Interviewer: The target is the Gnk2-homologous domain of cysteine-rich receptor-like protein kinase 19 from Arabidopsis thaliana.

Its sequence is: TDGGMFMQSARNPLSVKQDQFRDLVLTPMNLAAVEAARSFKKWAVRKIDLNASQSLYGMVRCTPDLREQDCLDCLKIGINQVTYDKIGGRILLPSCASRYDNYAF

The starting nanobody, numbered sequentially along its chain, is: EVQLVESGGGVVQPGGSLRLSCAASGFTVSEYPMYWYRQAAGIERELIASILVSGSISYVKSVKGRFTISRDNSENTMYLQMNSLRAEDTGLYYCATLEDYPEEVTSRLHWGQGTLVTVSS

Computed backbone of the complex, before any changes:
Amino acid sequence: TDGGMFMQSARNPLSVKQDQFRDLVLTPMNLAAVEAARSFKKWAVRKIDLNASQSLYGMVRCTPDLREQDCLDCLKIGINQVTYDKIGGRILLPSCASRYDNYAF
Amino acid sequence: EVQLVESGGGVVQPGGSLRLSCAASGFTVSEYPMYWYRQAAGIERELIASILVSGSISYVKSVKGRFTISRDNSENTMYLQMNSLRAEDTGLYYCATLEDYPEEVTSRLHWGQGTLVTVSS
Repeated sequence: TDGGMFMQSARNPLSVKQDQFRDLVLTPMNLAAVEAARSFKKWAVRKIDLNASQSLYGMVRCTPDLREQDCLDCLKIGINQVTYDKIGGRILLPSCASRYDNYAF
Repeated sequence: EVQLVESGGGVVQPGGSLRLSCAASGFTVSEYPMYWYRQAAGIERELIASILVSGSISYVKSVKGRFTISRDNSENTMYLQMNSLRAEDTGLYYCATLEDYPEEVTSRLHWGQGTLVTVSS
């Protein structure tokens, strides 16, 4: 319900084209969001194997006070705001955050 | 266990049409993102079409307007309708889905065996 801050890497996407990139990343990020929302720690990560030599790394988290559905709702807003036109991105909302990048962080 | 079986490939003349099928078992096609890839000889597999759980569909530029991805939940099958085929569309066509392995904290593509499409005069 609060405003947010959206930040993306300046770096270009991996060799995978932009449309393909989003379609491969979106589902693992949403799976991580469900896992985070259900867990007591309120965070989750996912490695995404794009091919034999390329991987992406995603992380999502909520403030520990959020109930499961509120955490999931927050994370879905952030994940869906990313255009996925850069190699990495971060979405910071008042109650949750998500990030993806081409290196483990 | 997740399995994907492609069918419908064959030999067709330029300008012709084919419909490929990807029969799925071990999961429901509407609950997972699904993809079509193709592989020409000596080239890496190329993602050409995708359909997400939301119903969102994407195509690469070389097939947009000619190919149509769809799925039929009652048959648990994804399709690729290919029209206006060109010689450069020749190759092995694979379907794939994104499989999640929570214990490994990893998501990874799962592939079918492929079906051959040959466009020749």

Designer: Every structure and outcome here is a computed prediction, and none has been tested by experiment.

Interviewer: Round 1 makes the binder changes P33->L and T106->A. What happens?

Designer: The result is a far poorer predicted binder. In the starting design, P33 in CDR1 rests against target T27, while T106 in CDR3 only grazes target R46, K47 and D49. The variant cannot be placed reliably, so there are no new contacts to interpret, and neither change can be singled out. The starting design remains the incumbent, the one on which changes are made.

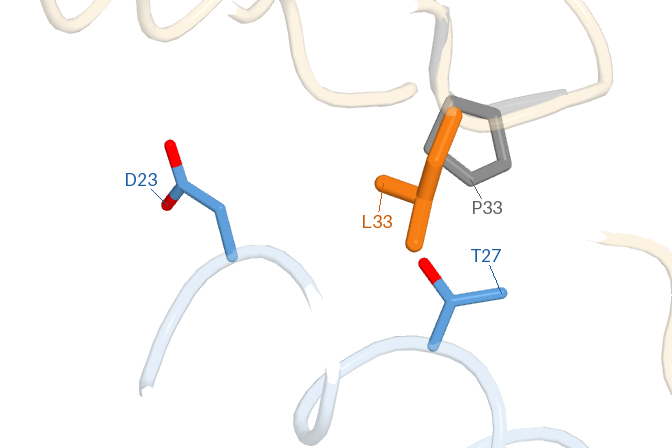
P33->L is overlaid on the earlier pose near target D23 and T27, with the old side chain gray, the new one orange and target residues blue. Dashes in these pictures mark polar contacts in a single prediction; a bond that most other predictions lack is treated as absent in the text.

Interviewer: What about S56->R with V105->G in round 2?

Designer: It is about as good a predicted binder as the incumbent, which stays. Binder S56 has no lasting contact, whereas R56 forms a salt bridge with target D23 but sits near the positive target R22, so attraction and repulsion may cancel. Binder G105 loses valine's packing against target V45 but keeps the backbone hydrogen bond to target K47, which needs no side chain.

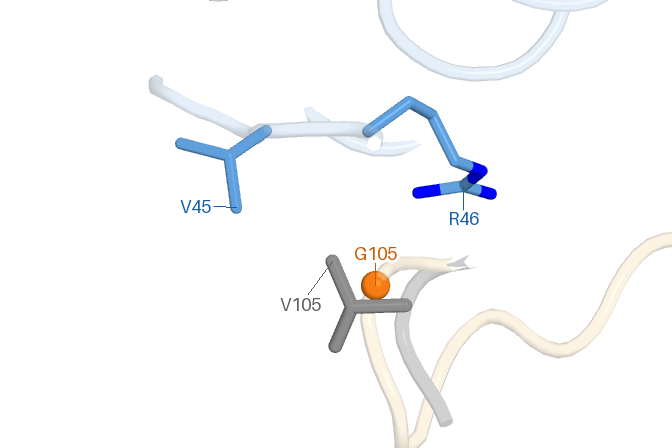
V105->G is shown with target V45 and R46.

Interviewer: Round 3 combines L52->W and D100->A.

Designer: That gives a much poorer predicted binder, with no dependable pose. Binder L52 in CDR2 normally lies against target D23, and binder D100 in CDR3 touches target L31 and pairs with the charge of target R46. Tryptophan adds bulk and alanine cannot form that salt bridge, so either could be responsible.

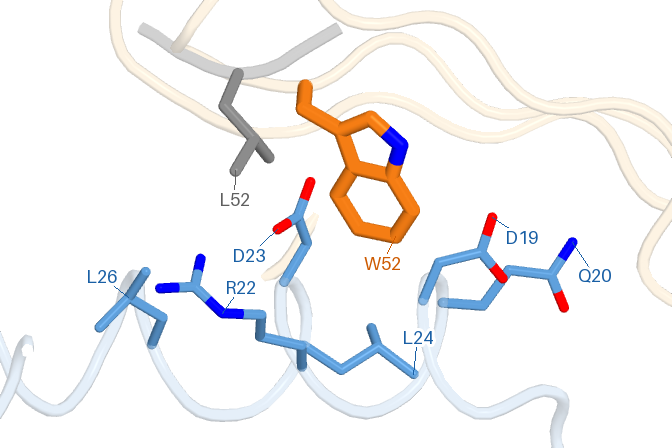
L52->W appears among target D19, Q20, R22, D23, L24 and L26.

Interviewer: And P33->M alone, in round 4?

Designer: This is a far poorer predicted binder, and its position on the target is uncertain. Proline offers target T27 a compact ring and restricts the binder's own backbone. A long, flexible methionine probably replaces neither property, and the same could apply to the earlier leucine.

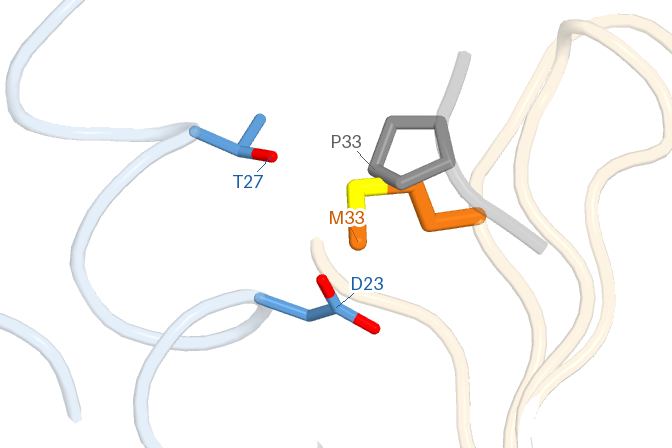
P33->M is drawn beside target D23 and T27.

Interviewer: How does round 5 go, with L52->D and P102->E?

Designer: The pair makes a much poorer predicted binder that lacks a reliable placement. Aspartate would put a negative charge where leucine meets the negative target D23, so repulsion is plausible. Binder P102 only brushes target R46, but replacing it could loosen CDR3, and the effects cannot be separated.

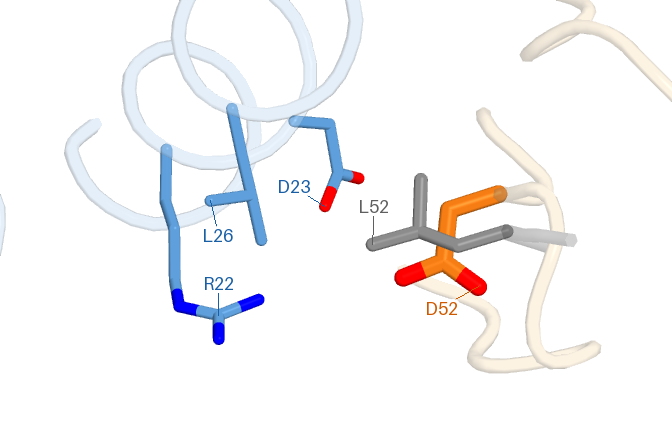
L52->D is shown near target R22, D23 and L26.

Interviewer: Round 6 is L52->F by itself.

Designer: Phenylalanine yields a far poorer predicted binder, without a trustworthy pose. It is hydrophobic like leucine, so that property alone is not enough beside target D23. The site may depend on leucine's size and shape.

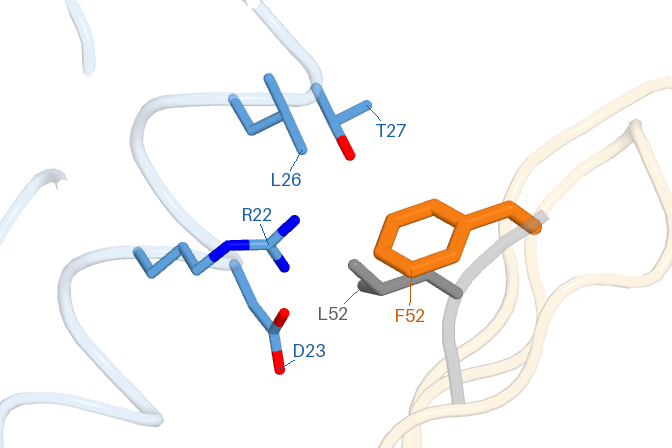
Target R22, D23, L26 and T27 accompany L52->F.

Interviewer: What do L98->I and T106->W do in round 7?

Designer: Together they make a much poorer predicted binder, with no clear docking position. Binder L98 sits against T27 and P28 on the target helix. Isoleucine branches closer to the backbone and might fit there less well, while tryptophan greatly enlarges the lightly engaged binder position 106. Which matters is unresolved.

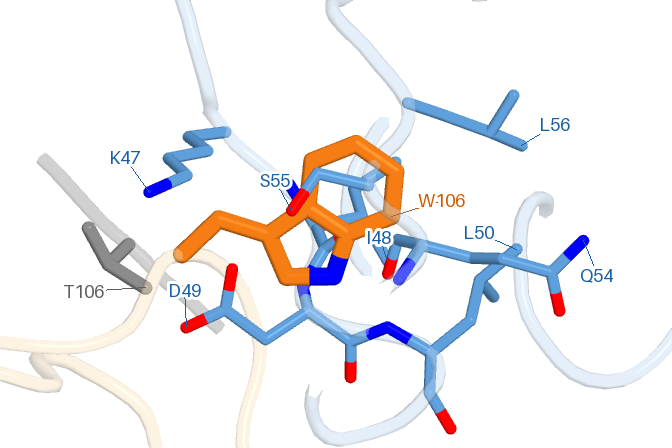
T106->W is overlaid on the earlier pose, with target K47, I48, D49, L50, Q54, S55 and L56.

Interviewer: Round 8 brings S58->N and D100->H.

Designer: Again we get a far poorer predicted binder whose pose is unsettled. Binder S58 hydrogen-bonds to target D23, and the longer asparagine may miss that geometry. Histidine removes the negative charge facing target R46. Either loss could explain the outcome.

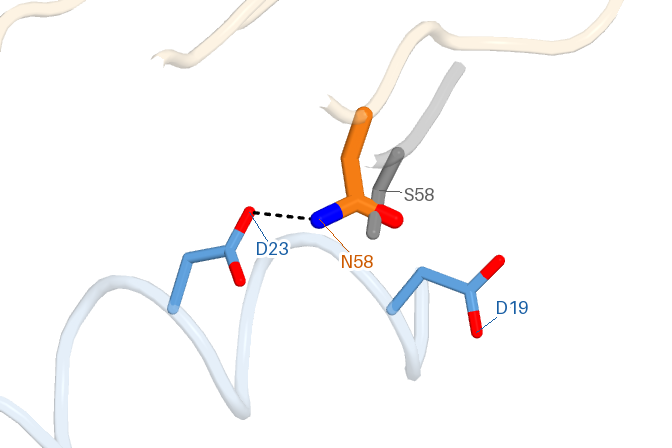
S58->N is shown with target D19 and D23.

Interviewer: And when round 9 pairs D100->H with V105->G?

Designer: That too is a much poorer predicted binder, and it cannot be confidently positioned. The side chains that meet target L31, R46 and V45 are replaced. Since the glycine is tolerated in round 2, suspicion falls on losing binder D100 and its salt bridge, although that change is not isolated here.

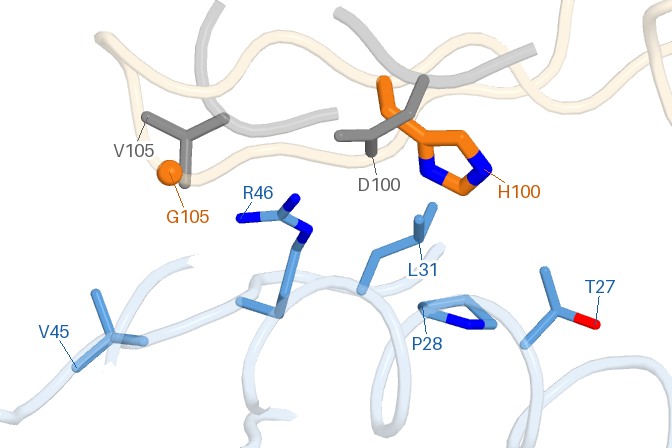
D100->H and V105->G appear with target T27, P28, L31, V45 and R46.

Interviewer: What comes of Y35->K in round 10?

Designer: A far poorer predicted binder, with no credible pose. Binder Y35 lies against target D23 and L24 and hydrogen-bonds to the backbone of that aspartate. Lysine might look attractive near an acid, but it probably cannot replace a broad ring carrying a well-placed hydroxyl.

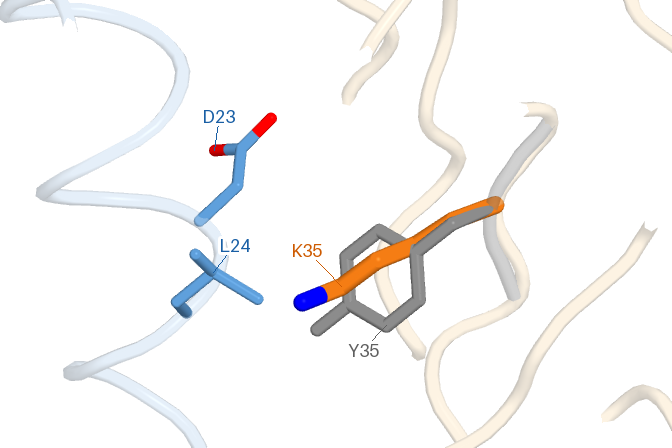
Y35->K is overlaid on the earlier pose beside target D23 and L24.

Interviewer: Round 11 has L98->W and T106->D.

Designer: This variant is a much poorer predicted binder, and its placement is unreliable. Tryptophan may crowd the spot where leucine meets target T27 and P28, and aspartate brings a negative charge near target D49. Both explanations remain open.

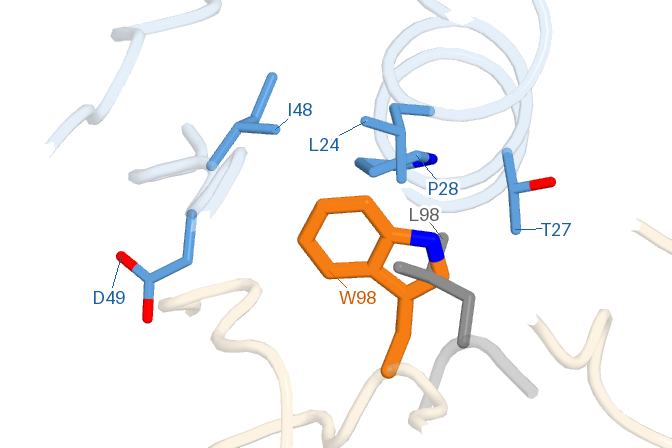
L98->W is drawn among target L24, T27, P28, I48 and D49.

Interviewer: How about S107->N in round 12?

Designer: It produces a far poorer predicted binder with no convincing pose. Binder S107 tucks against target P28 while its backbone hydrogen-bonds to the backbone of target K47 and D49. A larger side chain may push CDR3 away from that strand, so even backbone bonds can depend on side-chain size.

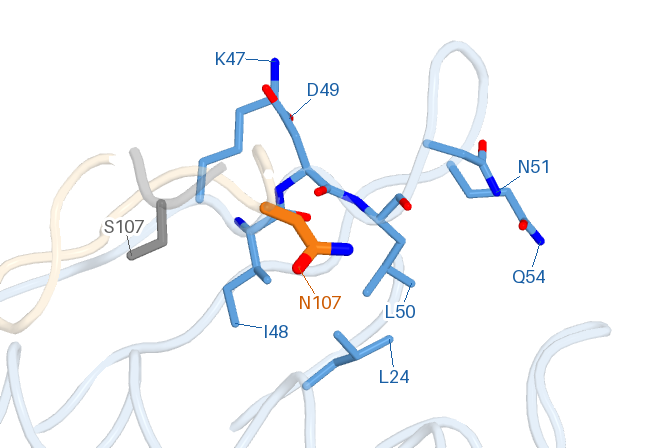
S107->N is overlaid on the earlier pose, with target L24, K47, I48, D49, L50, N51 and Q54.

Interviewer: Round 13 tries Y35->M.

Designer: Methionine makes it a much poorer predicted binder, with no dependable contacts to read. It is hydrophobic but has neither the ring that covers target D23 and L24 nor a hydroxyl. Taken with lysine, this suggests that a flexible chain cannot stand in for tyrosine here.

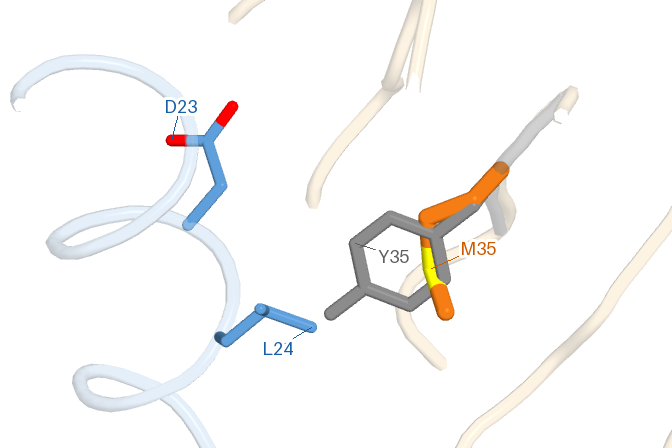
Y35->M is overlaid on the earlier pose near target D23 and L24.

Interviewer: And L52->T in round 14?

Designer: The design becomes a far poorer predicted binder without a settled pose, so the starting sequence is still the incumbent. Threonine may be too short or too polar to reproduce leucine's contact with target D23. With both larger and smaller replacements faring badly, a close fit seems likely.

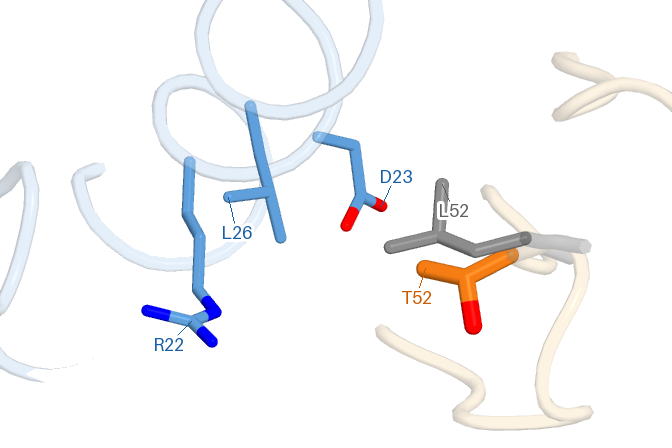
L52->T is shown beside target R22, D23 and L26.

Interviewer: What does T106->Y do in round 15?

Designer: It gives a better predicted binder, which becomes the incumbent. Where threonine only skims the target strand, tyrosine lies against target K47 and D49 and hydrogen-bonds to the latter. The binder framework joins in as well: its Y37 hydrogen-bonds to the backbone of target L50, and its Y37 and E44 touch target N51. Binder R108 loses its salt bridge with target D49, but the gains apparently outweigh that.

A ring with a polar tip plausibly suits this charged surface. The earlier alanine, tryptophan and aspartate each come with another change, so they do not show that only tyrosine fits.

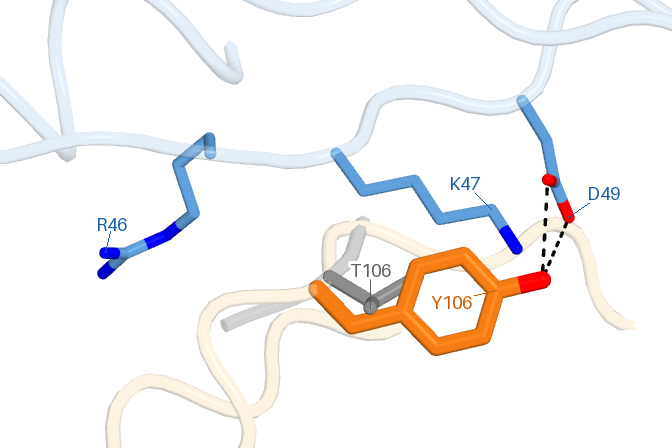
T106->Y is shown with target R46, K47 and D49.

Interviewer: Round 16 adds Y101->L and V105->R to that design.

Designer: The combination is a better predicted binder, and both changes carry forward into the new incumbent. Binder R105 keeps the contact with target V45 and the backbone bond to target K47, and also reaches target W43. Arginine's long chain and flat charged end often suit aromatic neighbours. Binder position 101 has no persistent target contact before or after, but could affect loop shape, so the credit belongs to the pair. Elsewhere, binder R45 loses contact with target A52.

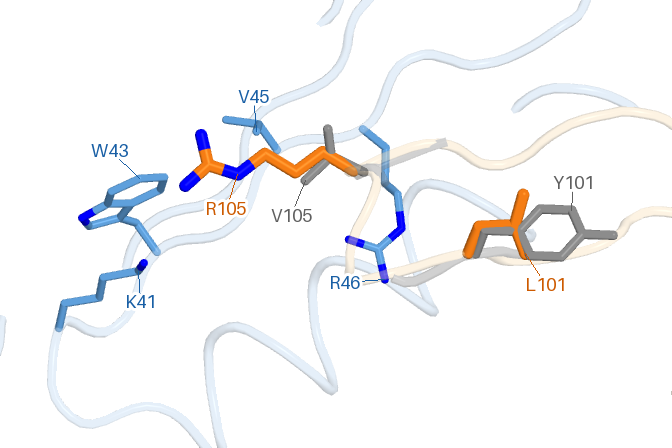
V105->R and Y101->L appear with target K41, W43, V45 and R46.

Interviewer: What about S56->R on its own, in round 17?

Designer: It is neither a clearly better nor a clearly poorer predicted binder, so the incumbent keeps serine. Arginine turns an unengaged position into salt bridges with target D19 and D23, but again approaches target R22. That repulsion, or the cost of stripping water from charges, may offset the gain.

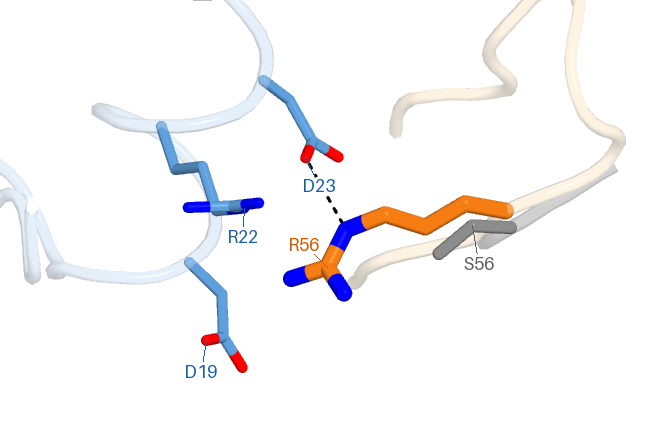
S56->R is drawn with target D19, R22 and D23.

Interviewer: Round 18 is R108->K.

Designer: As a predicted binder it is essentially unchanged, and the incumbent stays. Both residues only graze target D49, so exchanging one positive side chain for another probably disturbs little. Binder R45 regains its contact with target A52, without evident benefit.

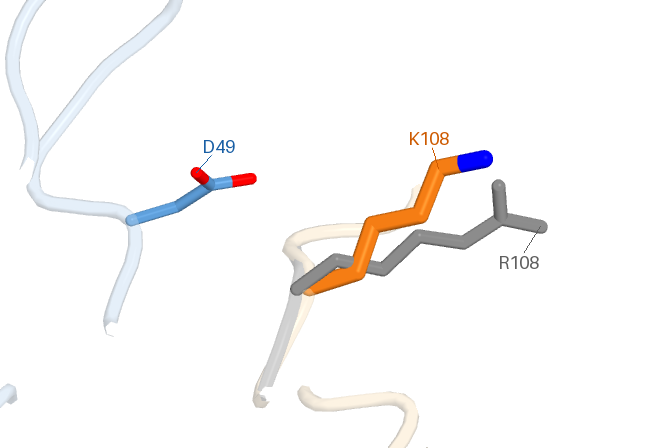
R108->K is shown next to target D49.

Interviewer: Which design comes out best overall?

Designer: The one from round 16, carrying Y101->L, V105->R and T106->Y. It is a far better predicted binder than the start, with a confidently modelled interface.

Its sequence is: EVQLVESGGGVVQPGGSLRLSCAASGFTVSEYPMYWYRQAAGIERELIASILVSGSISYVKSVKGRFTISRDNSENTMYLQMNSLRAEDTGLYYCATLEDLPEERYSRLHWGQGTLVTVSS

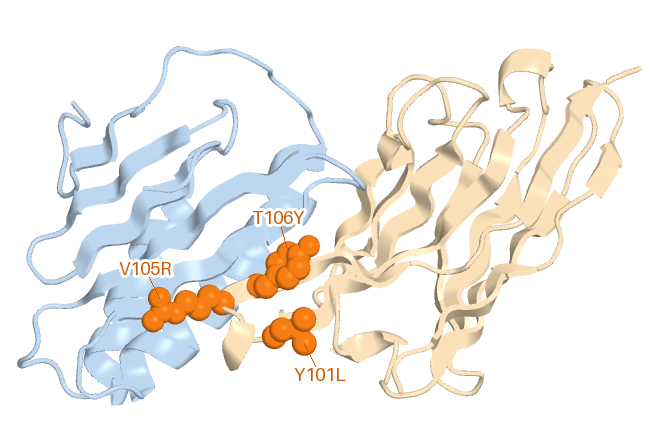
The whole final complex shows the target in pale blue and the binder in pale orange, with side chains that differ from the start as orange spheres.

Interviewer: So what does this target want from a binder?

Designer: Along the target's helical face, the predictions favor keeping the existing fit. That means the binder's compact P33 against target T27, its aromatic Y35 over target D23 and L24, and its medium-sized aliphatic L52 against target D23. Binder S50 and S58 offer that aspartate small hydrogen-bonding groups, and binder L47 and V60 cover target Q20. Binder L98 by target P28 and an acidic D100 facing target R46 also look worth keeping, though the evidence for these, as for binder S58, comes from paired changes.

Along the target strand, they favor CDR3 backbone pairing, with a small serine at binder position 107 and tyrosine at 106 over target K47 and D49. A long arginine at binder 105, reaching target W43, is favored together with leucine at 101. The binder's framework residues Y37, E44 and W111 extend the interface onto the target loop from L50 to A52.

The predictions argue against resizing the snug side chains at binder positions 33, 52 and 107, trading the ring at 35 for a flexible chain, and probably removing the charge at 100. Extra salt bridges from binder position 56, close to target R22, bring no predicted gain.